# Designing a minibinder against 5-carboxymethyl-2-hydroxymuconate Delta-isomerase

The target is 5-carboxymethyl-2-hydroxymuconate Delta-isomerase from Xanthomonadaceae.

Target sequence: MPHLILHHTANLTGFDPDAALAVANRALVDSGQFEAIAIKSRALVLDRYRVGDADAGQAFVHATLKILPGRSETLRAALGRLVHDALAPCLPSLDLHCQLCVEVVELQAATYTKSTHAPRVVPETRS

Starting binder sequence: GKIYRFRTKRGWGQLEIGPDSVAFLLSLPDGSFVIAEYDPKDPKKRKVVVRSKEGVRTIKARSAEEALRLAFRHARELEEEAERAERR

Here is the predicted structure of the unmutated complex.
């Protein structure tokens, strides 16, 4: 845990989701709140979307950070802000209005299940 | 706990005060931040984390008062650094 889910509209030409995930993960690591290897992030392109009544010229990026409970509201706000500020410079310079939205969601610990599946054959260390 | 939201000249912050605990955030648009926590019931919540252009520093805090002093000092330093960067 945690999970970062990034959705972005397809009209963000030049947006690099791999770079965006990398800078967001770095901010999450730098927060001191998570083990780095536990952070799992993904991005999905939205081919079908609508912003209000606009027919064109609108885009958005929406990130959801899912975490376990136990953090204060201030810490949850901090994590959301960190993700937002990491992602903002990643937005391409286009002639359209783009909204960047970030939310933080607590999961229920009792209903979250995780297991780690190590490689069956451990590669030999070459050091 | 009681939550206070505020803006600084360049950033946004939040302070949460409980009976024996505190949490503090300042975040600037350039990605720098201060996150401070102190809770006597949770050893992982006794630190101040500062991310600046020079890197990330984690500072142990021995009390809620110390955590806040460190948080405010580093928050002020981040604001001053951002102001100097903009004067060019």
């Amino acid at each position: 845990m945690p999970h970062l889910i990034l959705h972005h509209t397809a009209n963000l030409t030049g947006f690099d989701p791999d770079a965006a995930l990398a800078v967001a993960n770095r901010a999450l690591v730098d927060s001191g709140q998570f083990e780095a290897i536990a952070i799992k992030s993904r991005a999905l392109v939205l081919d079908r979307y609508r912003v209000g009544d606009a027919d064109a010229g609108q885009a958005f990026v929406h990130a959801t950070l899912k975490i376990l409970p136990g953090r204060s509201e201030t810490l949850r706000a901090a994590l959301g802000r960190l993700v937002h500020d990491a992602l903002a410079p990643c937005l391409p310079s286009l002639d359209l209005h783009c909204q960047l939205c970030v939310e933080v969601v607590e999961l229920q610990a009792a209903t979250y299940t995780k297991s780690t599946h190590a490689p069956r054959v451990v590669p030999e260390t070459r050091s | 706990g009681k939550i206070y939201r505020f803006r600084t000249k360049r950033g946004w912050g939040q302070l949460e005060i409980g009976p024996d605990s505190v949490a503090f955030l300042l975040s600037l648009p350039d990605g720098s931040f201060v996150i401070a926590e102190y809770d006597p019931k949770d050893p992982k919540k006794r630190k101040v984390v500062v991310r600046s252009k020079e890197g990330v520093r984690t500072i142990k805090a021995r009390s809620a008062e110390e955590a806040l002093r460190l948080a405010f000092r580093h928050a002020r330093e981040l604001e001053e650094e951002a102001e100097r960067a903009e004067r060019r």

Nobody has measured binding here: the structures and the effects described below are all output from a structure prediction model.

## Strand 3 and its neighbour, near Thr74 and Ala78

The first mutant carries L25R, in strand 3 of the binder, and is compared with the starting design, which serves as the parent sequence until a mutant replaces it. By the model, it is much less likely to bind. In the parent, Leu25 rests against the target's Ala78, a small nonpolar residue. With arginine there, the model no longer settles on a reliable placement of the binder, so no new contacts can be read. A likely reason is that a positive charge takes the place of a nonpolar side chain on a greasy patch. The parent sequence keeps Leu25.

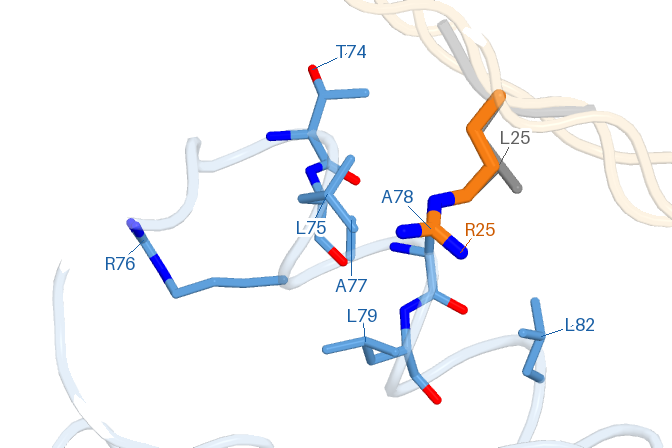
Close-up of L25R laid onto the earlier design's pose, with the old side chain in gray, the new one in orange and target residues, including Ala78 and Leu82, in blue. In every panel, a dashed line is a polar contact in that particular model; the text counts only contacts that most of the models share.

The next mutant combines L15F in strand 2 with F24L in strand 3, and its predicted binding is weaker than the parent's. Both original side chains make only a slight contact with the target's Thr74, and the mutant's pose is too uncertain to show what replaces them. Each mutation trades one nonpolar side chain for another, so polarity is not the issue, and such slight contacts do not explain the drop. Nor can the loss be assigned to either mutation alone. Leu15 and Phe24 both stay.

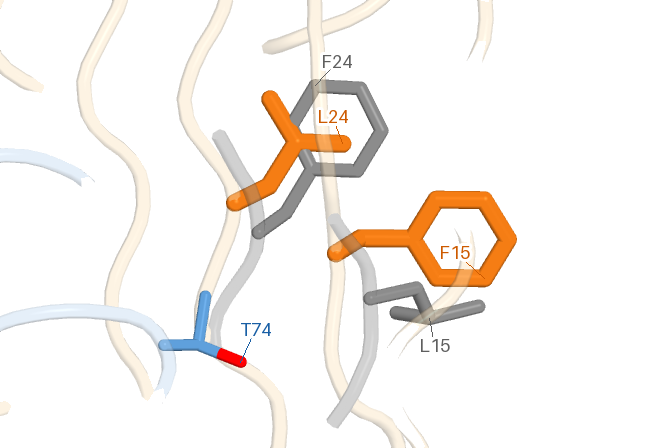
Close-up of L15F and F24L, with the target's Thr74 drawn.

## Strands 2 and 3, along Glu73, Thr74 and Ala78

Another double mutant joins E16I, in strand 2, to P29M, in a loop. Predicted affinity decreases sharply. In the parent, the side chain of Glu16 hydrogen-bonds to the target's backbone at Glu73 and Thr74, and also to the side chain of Thr74. Pro29 only grazes the target's Asp85. The model cannot place the mutant with confidence. Isoleucine has no polar group with which to replace those hydrogen bonds, which may account for much of the loss, although the pair does not separate it from any effect of P29M. The parent sequence is unchanged.

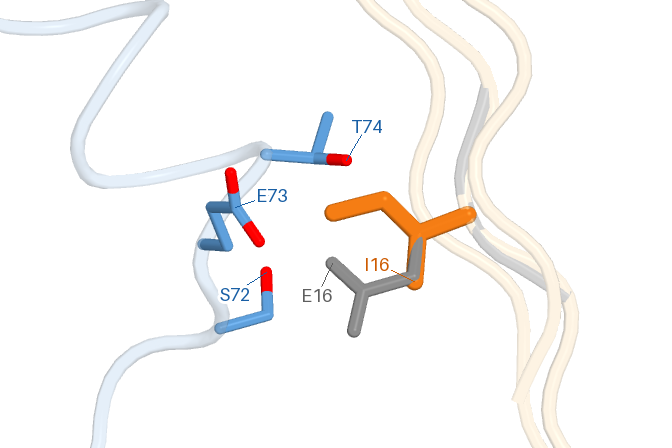
Close-up of E16I laid onto the earlier design's pose, with the target's Ser72, Glu73 and Thr74 drawn.

Q14M, in strand 2, and L25S, in strand 3, come together in the following mutant, which the model rates as much more likely to bind than the parent. Gln14 had a hydrogen bond to the target's Thr74 and lay against it. Met14 gives up the hydrogen bond but spreads over Glu73, Thr74 and Ala77. Ser25, smaller than the leucine it replaces, keeps only a light touch on Thr74 and Ala78. Elsewhere, the binder's Arg51 gains contact with the target's Ala27, while Ser27 loses its hydrogen bond to Asp85.

The broader nonpolar contact of Met14 is a plausible source of the gain, but the two mutations were made together and neither can be given the credit. Both are carried forward, so the parent sequence now has Met14 and Ser25.

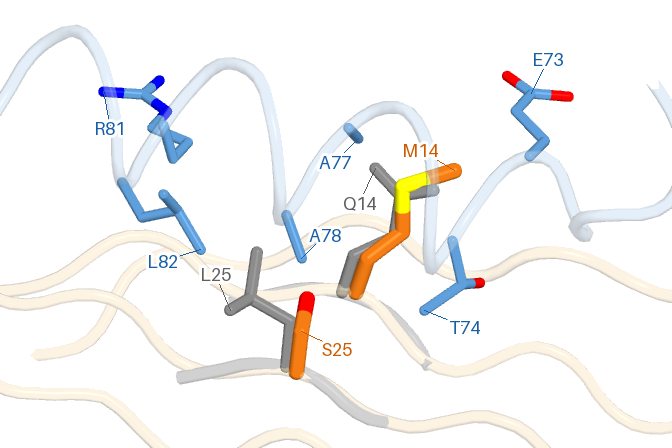
Close-up of Q14M and L25S, with target residues including Thr74, Ala77 and Ala78 drawn.

## The first loop and the acidic side chains of strands 2 and 4

R10H changes a loop residue near the start of the binder, and the mutant is predicted to bind better than the parent. Neither Arg10 nor His10 makes a steady contact with the target, so the interface offers no explanation. The mutation replaces a strongly positive side chain with a smaller one that is mostly neutral near physiological pH, but how that would help is not visible here. His10 joins the parent sequence.

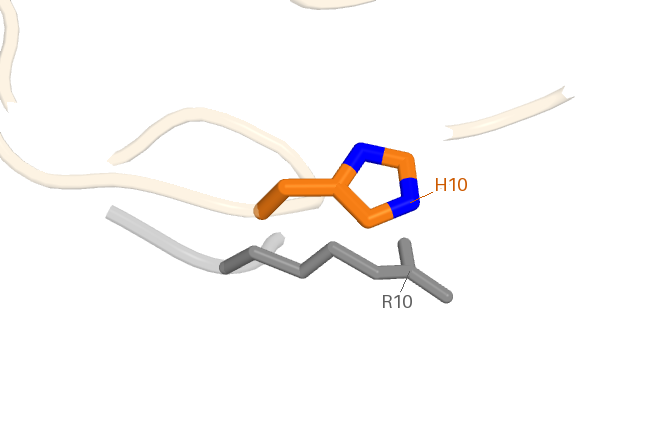
Close-up of R10H, where no target residue is close enough to be drawn.

E16Y, in strand 2, and E37D, in strand 4, are then made together, and the combination is expected to hurt binding badly. Before the change, Glu16 hydrogen-bonds to both the backbone and the side chain of the target's Thr74. Glu37 hydrogen-bonds to the target's Gln33 and lies against Leu75. The mutant has no trustworthy pose. Tyrosine removes the acid at position 16, while aspartate keeps the charge at position 37 on a shorter side chain. Either change could disturb its contacts, and this mutant cannot say which matters more. Both glutamates remain.

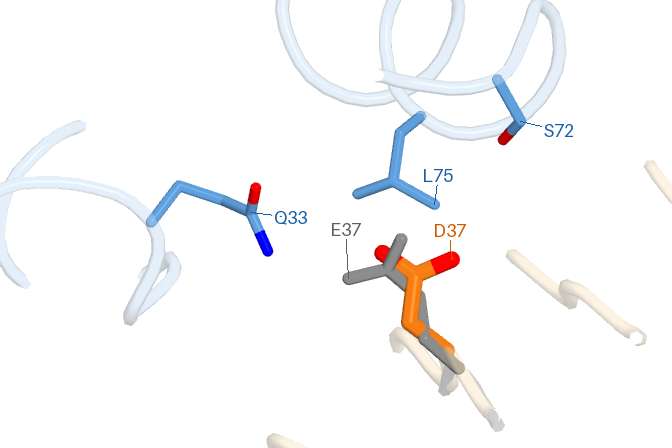
Close-up of E37D laid onto the earlier design's pose, with the target's Gln33, Ser72 and Leu75 drawn.

## The face toward Ala77, Ala78 and Arg81

S25Y returns to position 25 in strand 3, starting from the serine now in the parent. This mutant is more likely to bind, by the model. Where Ser25 made only slight contact with Thr74 and Ala78, Tyr25 lies across the target's Ala77, Ala78 and Arg81. Around it, Glu16 adds contact with Thr74, and Ser27 regains its hydrogen bond to Asp85. Met14 drops its contact with Glu73, and Val49 drops one with Ser31.

The larger aromatic side chain probably helps by covering both alanines while resting against the arginine. It is uncharged, unlike the arginine tried here earlier. Tyr25 is carried forward.

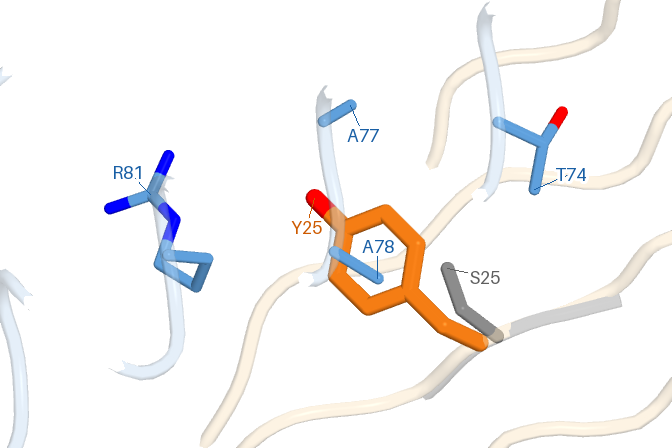
Close-up of S25Y, with the target's Thr74, Ala77, Ala78 and Arg81 drawn.

W12E, in strand 2, swaps a large aromatic residue for an acid, and predicted affinity stays about where it was. Trp12 lies against the target's Arg81; Glu12 forms a salt bridge with that same arginine. One favorable contact seems to stand in for the other, since an arginine can pair with an aromatic ring or with a negative charge. With no clear gain, the parent sequence keeps Trp12.

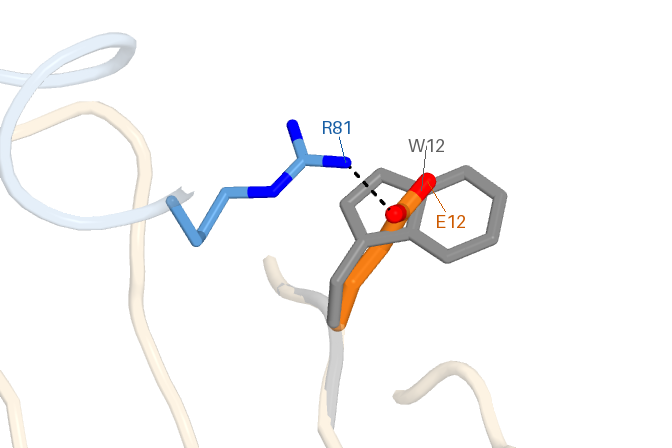
Close-up of W12E, with the target's Arg81 drawn.

G18S lies in a loop, and the model sees essentially no difference in binding. Neither the glycine nor the serine has a steady contact with the target, so a small change in side chain at this spot has little to act on at the interface. Gly18 stays in the parent sequence.

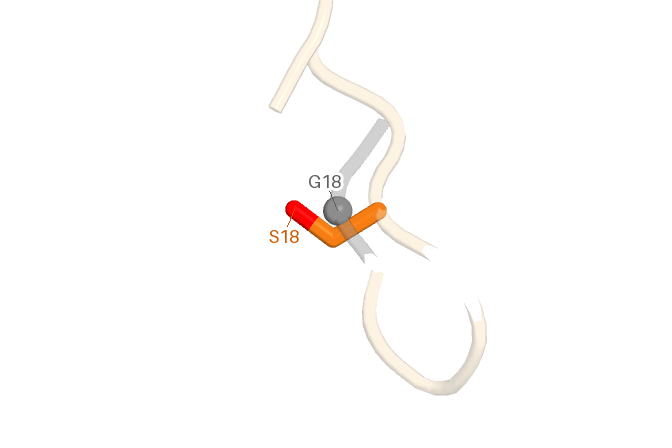
Close-up of G18S, where no target residue is close enough to be drawn.

## Strand 4 against Leu75, Ala78 and Leu82, and strand 3 beside it

I35Q puts a polar side chain in the middle of strand 4, and the mutant is much less likely to bind, by the model. Ile35 touches four target residues: Ser31, Leu75, Ala78 and Leu82. Three of these are nonpolar, and glutamine brings them an amide group that they cannot satisfy, which is the probable cost. The resulting pose is too uncertain to read contacts from. Ile35 is retained.

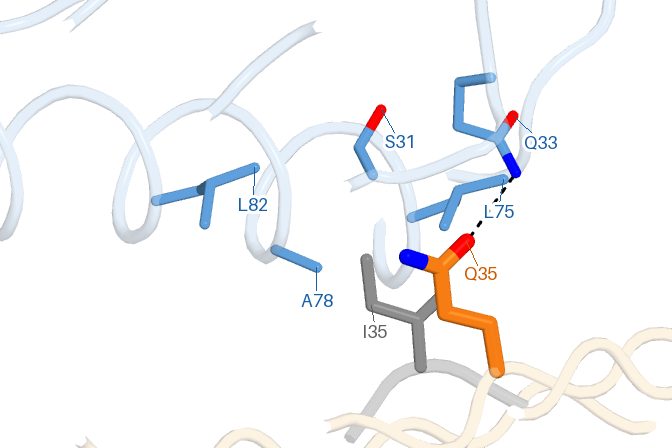
Close-up of I35Q, with the target's Ser31, Gln33, Leu75, Ala78 and Leu82 drawn.

The next mutant pairs G18S with Y25S, which puts serine back at position 25. Predicted binding is weaker than the parent's. Position 18 again has no steady contact, while position 25 goes from lying on Ala77, Ala78 and Arg81 to a faint touch on Thr74 and Ala78. Several neighbors shift too: Glu16 loses its contact with Thr74 beyond the hydrogen bonds, Ser27 loses its hydrogen bond to Asp85, and Ile35 loses its contact with Ser31. Met14 regains Glu73.

Because G18S alone left the prediction unchanged, the loss most likely comes from Y25S, in line with the gain seen when tyrosine was introduced. Gly18 and Tyr25 both stay.

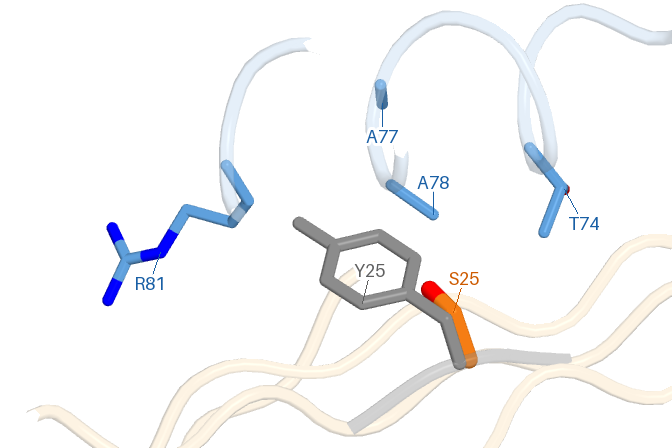
Close-up of Y25S, with the target's Thr74, Ala77, Ala78 and Arg81 drawn.

I35Y tests an aromatic residue at the strand 4 position, and it is expected to hurt binding severely. The isoleucine it replaces sits against the target's Ser31, Leu75, Ala78 and Leu82, and the model finds no dependable arrangement for the tyrosine. Tyrosine is bulkier than isoleucine and carries a hydroxyl group, so it may be too large, too polar or both for this spot. The parent sequence holds on to Ile35.

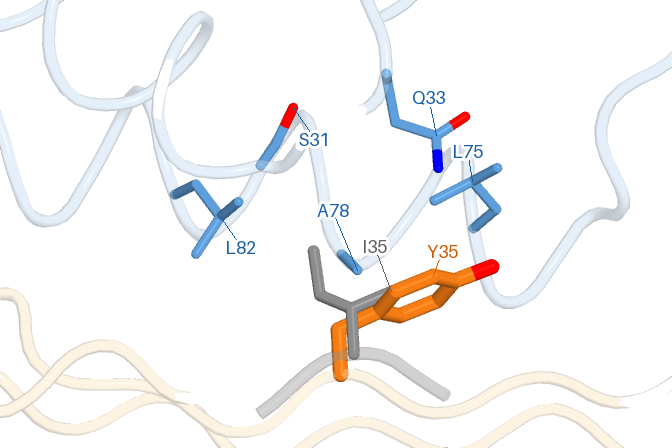
Close-up of I35Y, with the target's Ser31, Gln33, Leu75, Ala78 and Leu82 drawn.

## The helix, a distant loop and position 12

A85E adds a negative charge to helix 1, near the end of the binder, and predicted binding is neither clearly stronger nor clearly weaker. Alanine and glutamate alike lack a steady contact with the target here. The added charge appears to be too far from the interface to matter much. Ala85 remains.

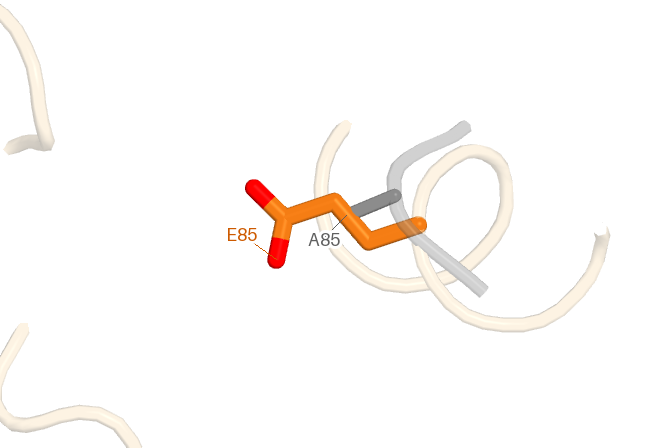
Close-up of A85E, where no target residue is close enough to be drawn.

P40R, in a loop after strand 4, also leaves predicted affinity roughly level. The proline has no steady contact with the target, and the arginine does not gain one despite its length and charge. A new side chain that reaches nothing on the target gives little reason to expect a change. Pro40 is kept.

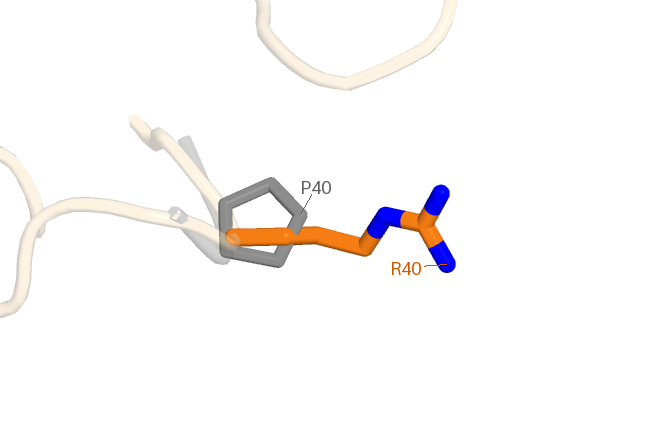
Close-up of P40R, where no target residue is close enough to be drawn.

W12E appears again, now joined by E79D in helix 1, and the double mutant is about as likely to bind as the parent, by the model. Glu12 both lies against the target's Arg81 and forms a salt bridge with it, replacing the contact made by Trp12. Position 79 has no steady target contact as glutamate or as aspartate, and both are acidic. The result agrees with W12E alone: the acid seems to serve about as well as the tryptophan. Neither mutation is carried forward.

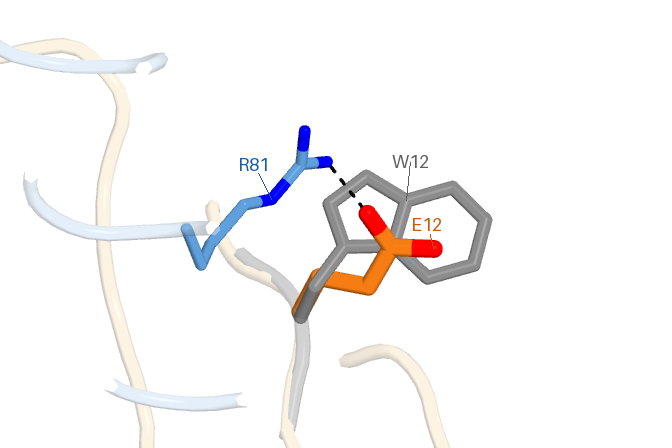
Close-up of W12E, with the target's Arg81 drawn.

## Glu16 and Glu37, near Thr74 and Gln33

E16R reverses the charge at position 16 in strand 2, and predicted affinity falls steeply. Glu16 hydrogen-bonds to the target's Thr74, at both backbone and side chain, and lies against it as well. The mutant has no reliable pose. This time the mutation stands alone, so the loss belongs to position 16. Isoleucine, tyrosine and arginine all remove the acid there, and every mutant containing one of them fares far worse, which suggests that the acid itself is needed. Glu16 stays.

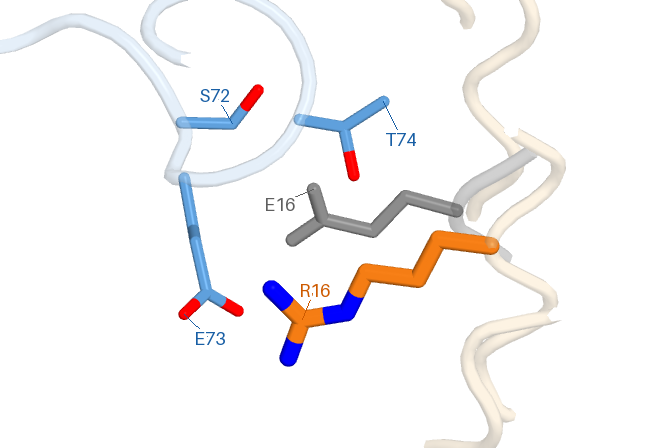
Close-up of E16R, with the target's Ser72, Glu73 and Thr74 drawn.

E37R makes the same reversal in strand 4, and the model expects much weaker binding. Here the contacts can still be followed. Arg37 keeps the hydrogen bond to the target's Gln33 and the contact with Leu75, but its positive charge now sits close to the target's Arg71. Glu16 gains a hydrogen bond to Ser72, while Ile35 loses its contact with Leu75. Repulsion between the two like charges is the likeliest cost, since the direct contacts of residue 37 survive. The parent sequence keeps Glu37.

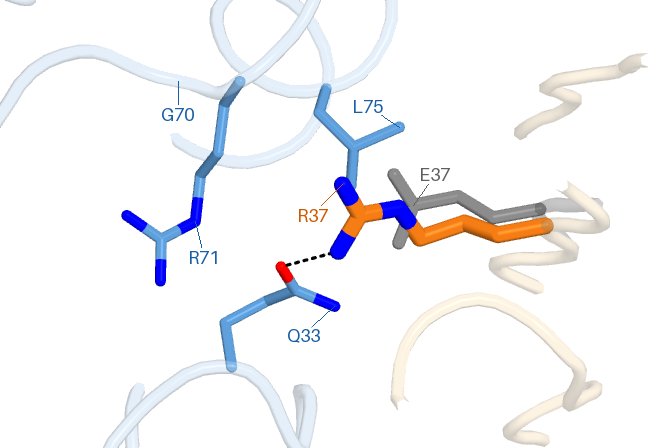
Close-up of E37R, with the target's Gln33, Gly70, Arg71 and Leu75 drawn.

## The final sequence

The best design overall is the starting sequence with R10H, Q14M and L25Y, the last reached by way of serine. It is much more likely to bind than the starting design, by the model, and its predicted interface is confident.

Final binder sequence: GKIYRFRTKHGWGMLEIGPDSVAFYLSLPDGSFVIAEYDPKDPKKRKVVVRSKEGVRTIKARSAEEALRLAFRHARELEEEAERAERR

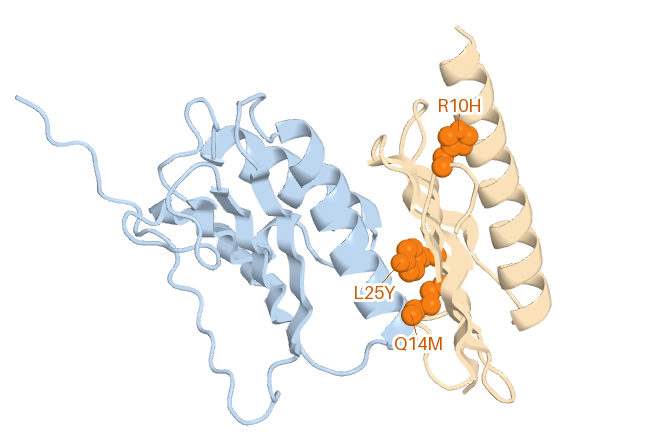
The whole final complex, with the target in pale blue, the binder in pale orange and the side chains that differ from the start shown as orange spheres.

## What this target wants from a binder

The predictions favor a sheet that sets nonpolar side chains against the target's helices and places charged or polar ones around them.

At the center, position 35 favors isoleucine against Leu75, Ala78 and Leu82; polar glutamine and bulkier tyrosine are both predicted to be very costly. Position 25 favors tyrosine over serine, covering Ala77, Ala78 and Arg81, and arginine is best avoided there. Methionine at position 14 suits Thr74 and Ala77, but it was only tested together with a change at position 25, so its own share of the gain is unknown.

Position 16 calls for glutamate, hydrogen-bonded to Thr74. Position 37 also favors glutamate, near Gln33 and Leu75, and a positive charge there is to be avoided because of Arg71. Whether aspartate would do at position 37 remains open, as it was never tried alone. Position 12 is more tolerant: tryptophan and glutamate both suit Arg81.

Other contacts in the final model were not tested by mutation, so they are sensible to keep rather than proven to matter. They include Arg5 with Glu73, Arg51 with Asp30, Phe33 against Asp30, Ser31 and Leu82, and the hydrogen bonds from Lys45 and Lys47 to the target's backbone at Gly70 and Gly32.

Away from the interface, changes at positions 18, 40 and 85 make little predicted difference. Position 10 is the exception, where histidine is favored over arginine for reasons the contacts do not reveal.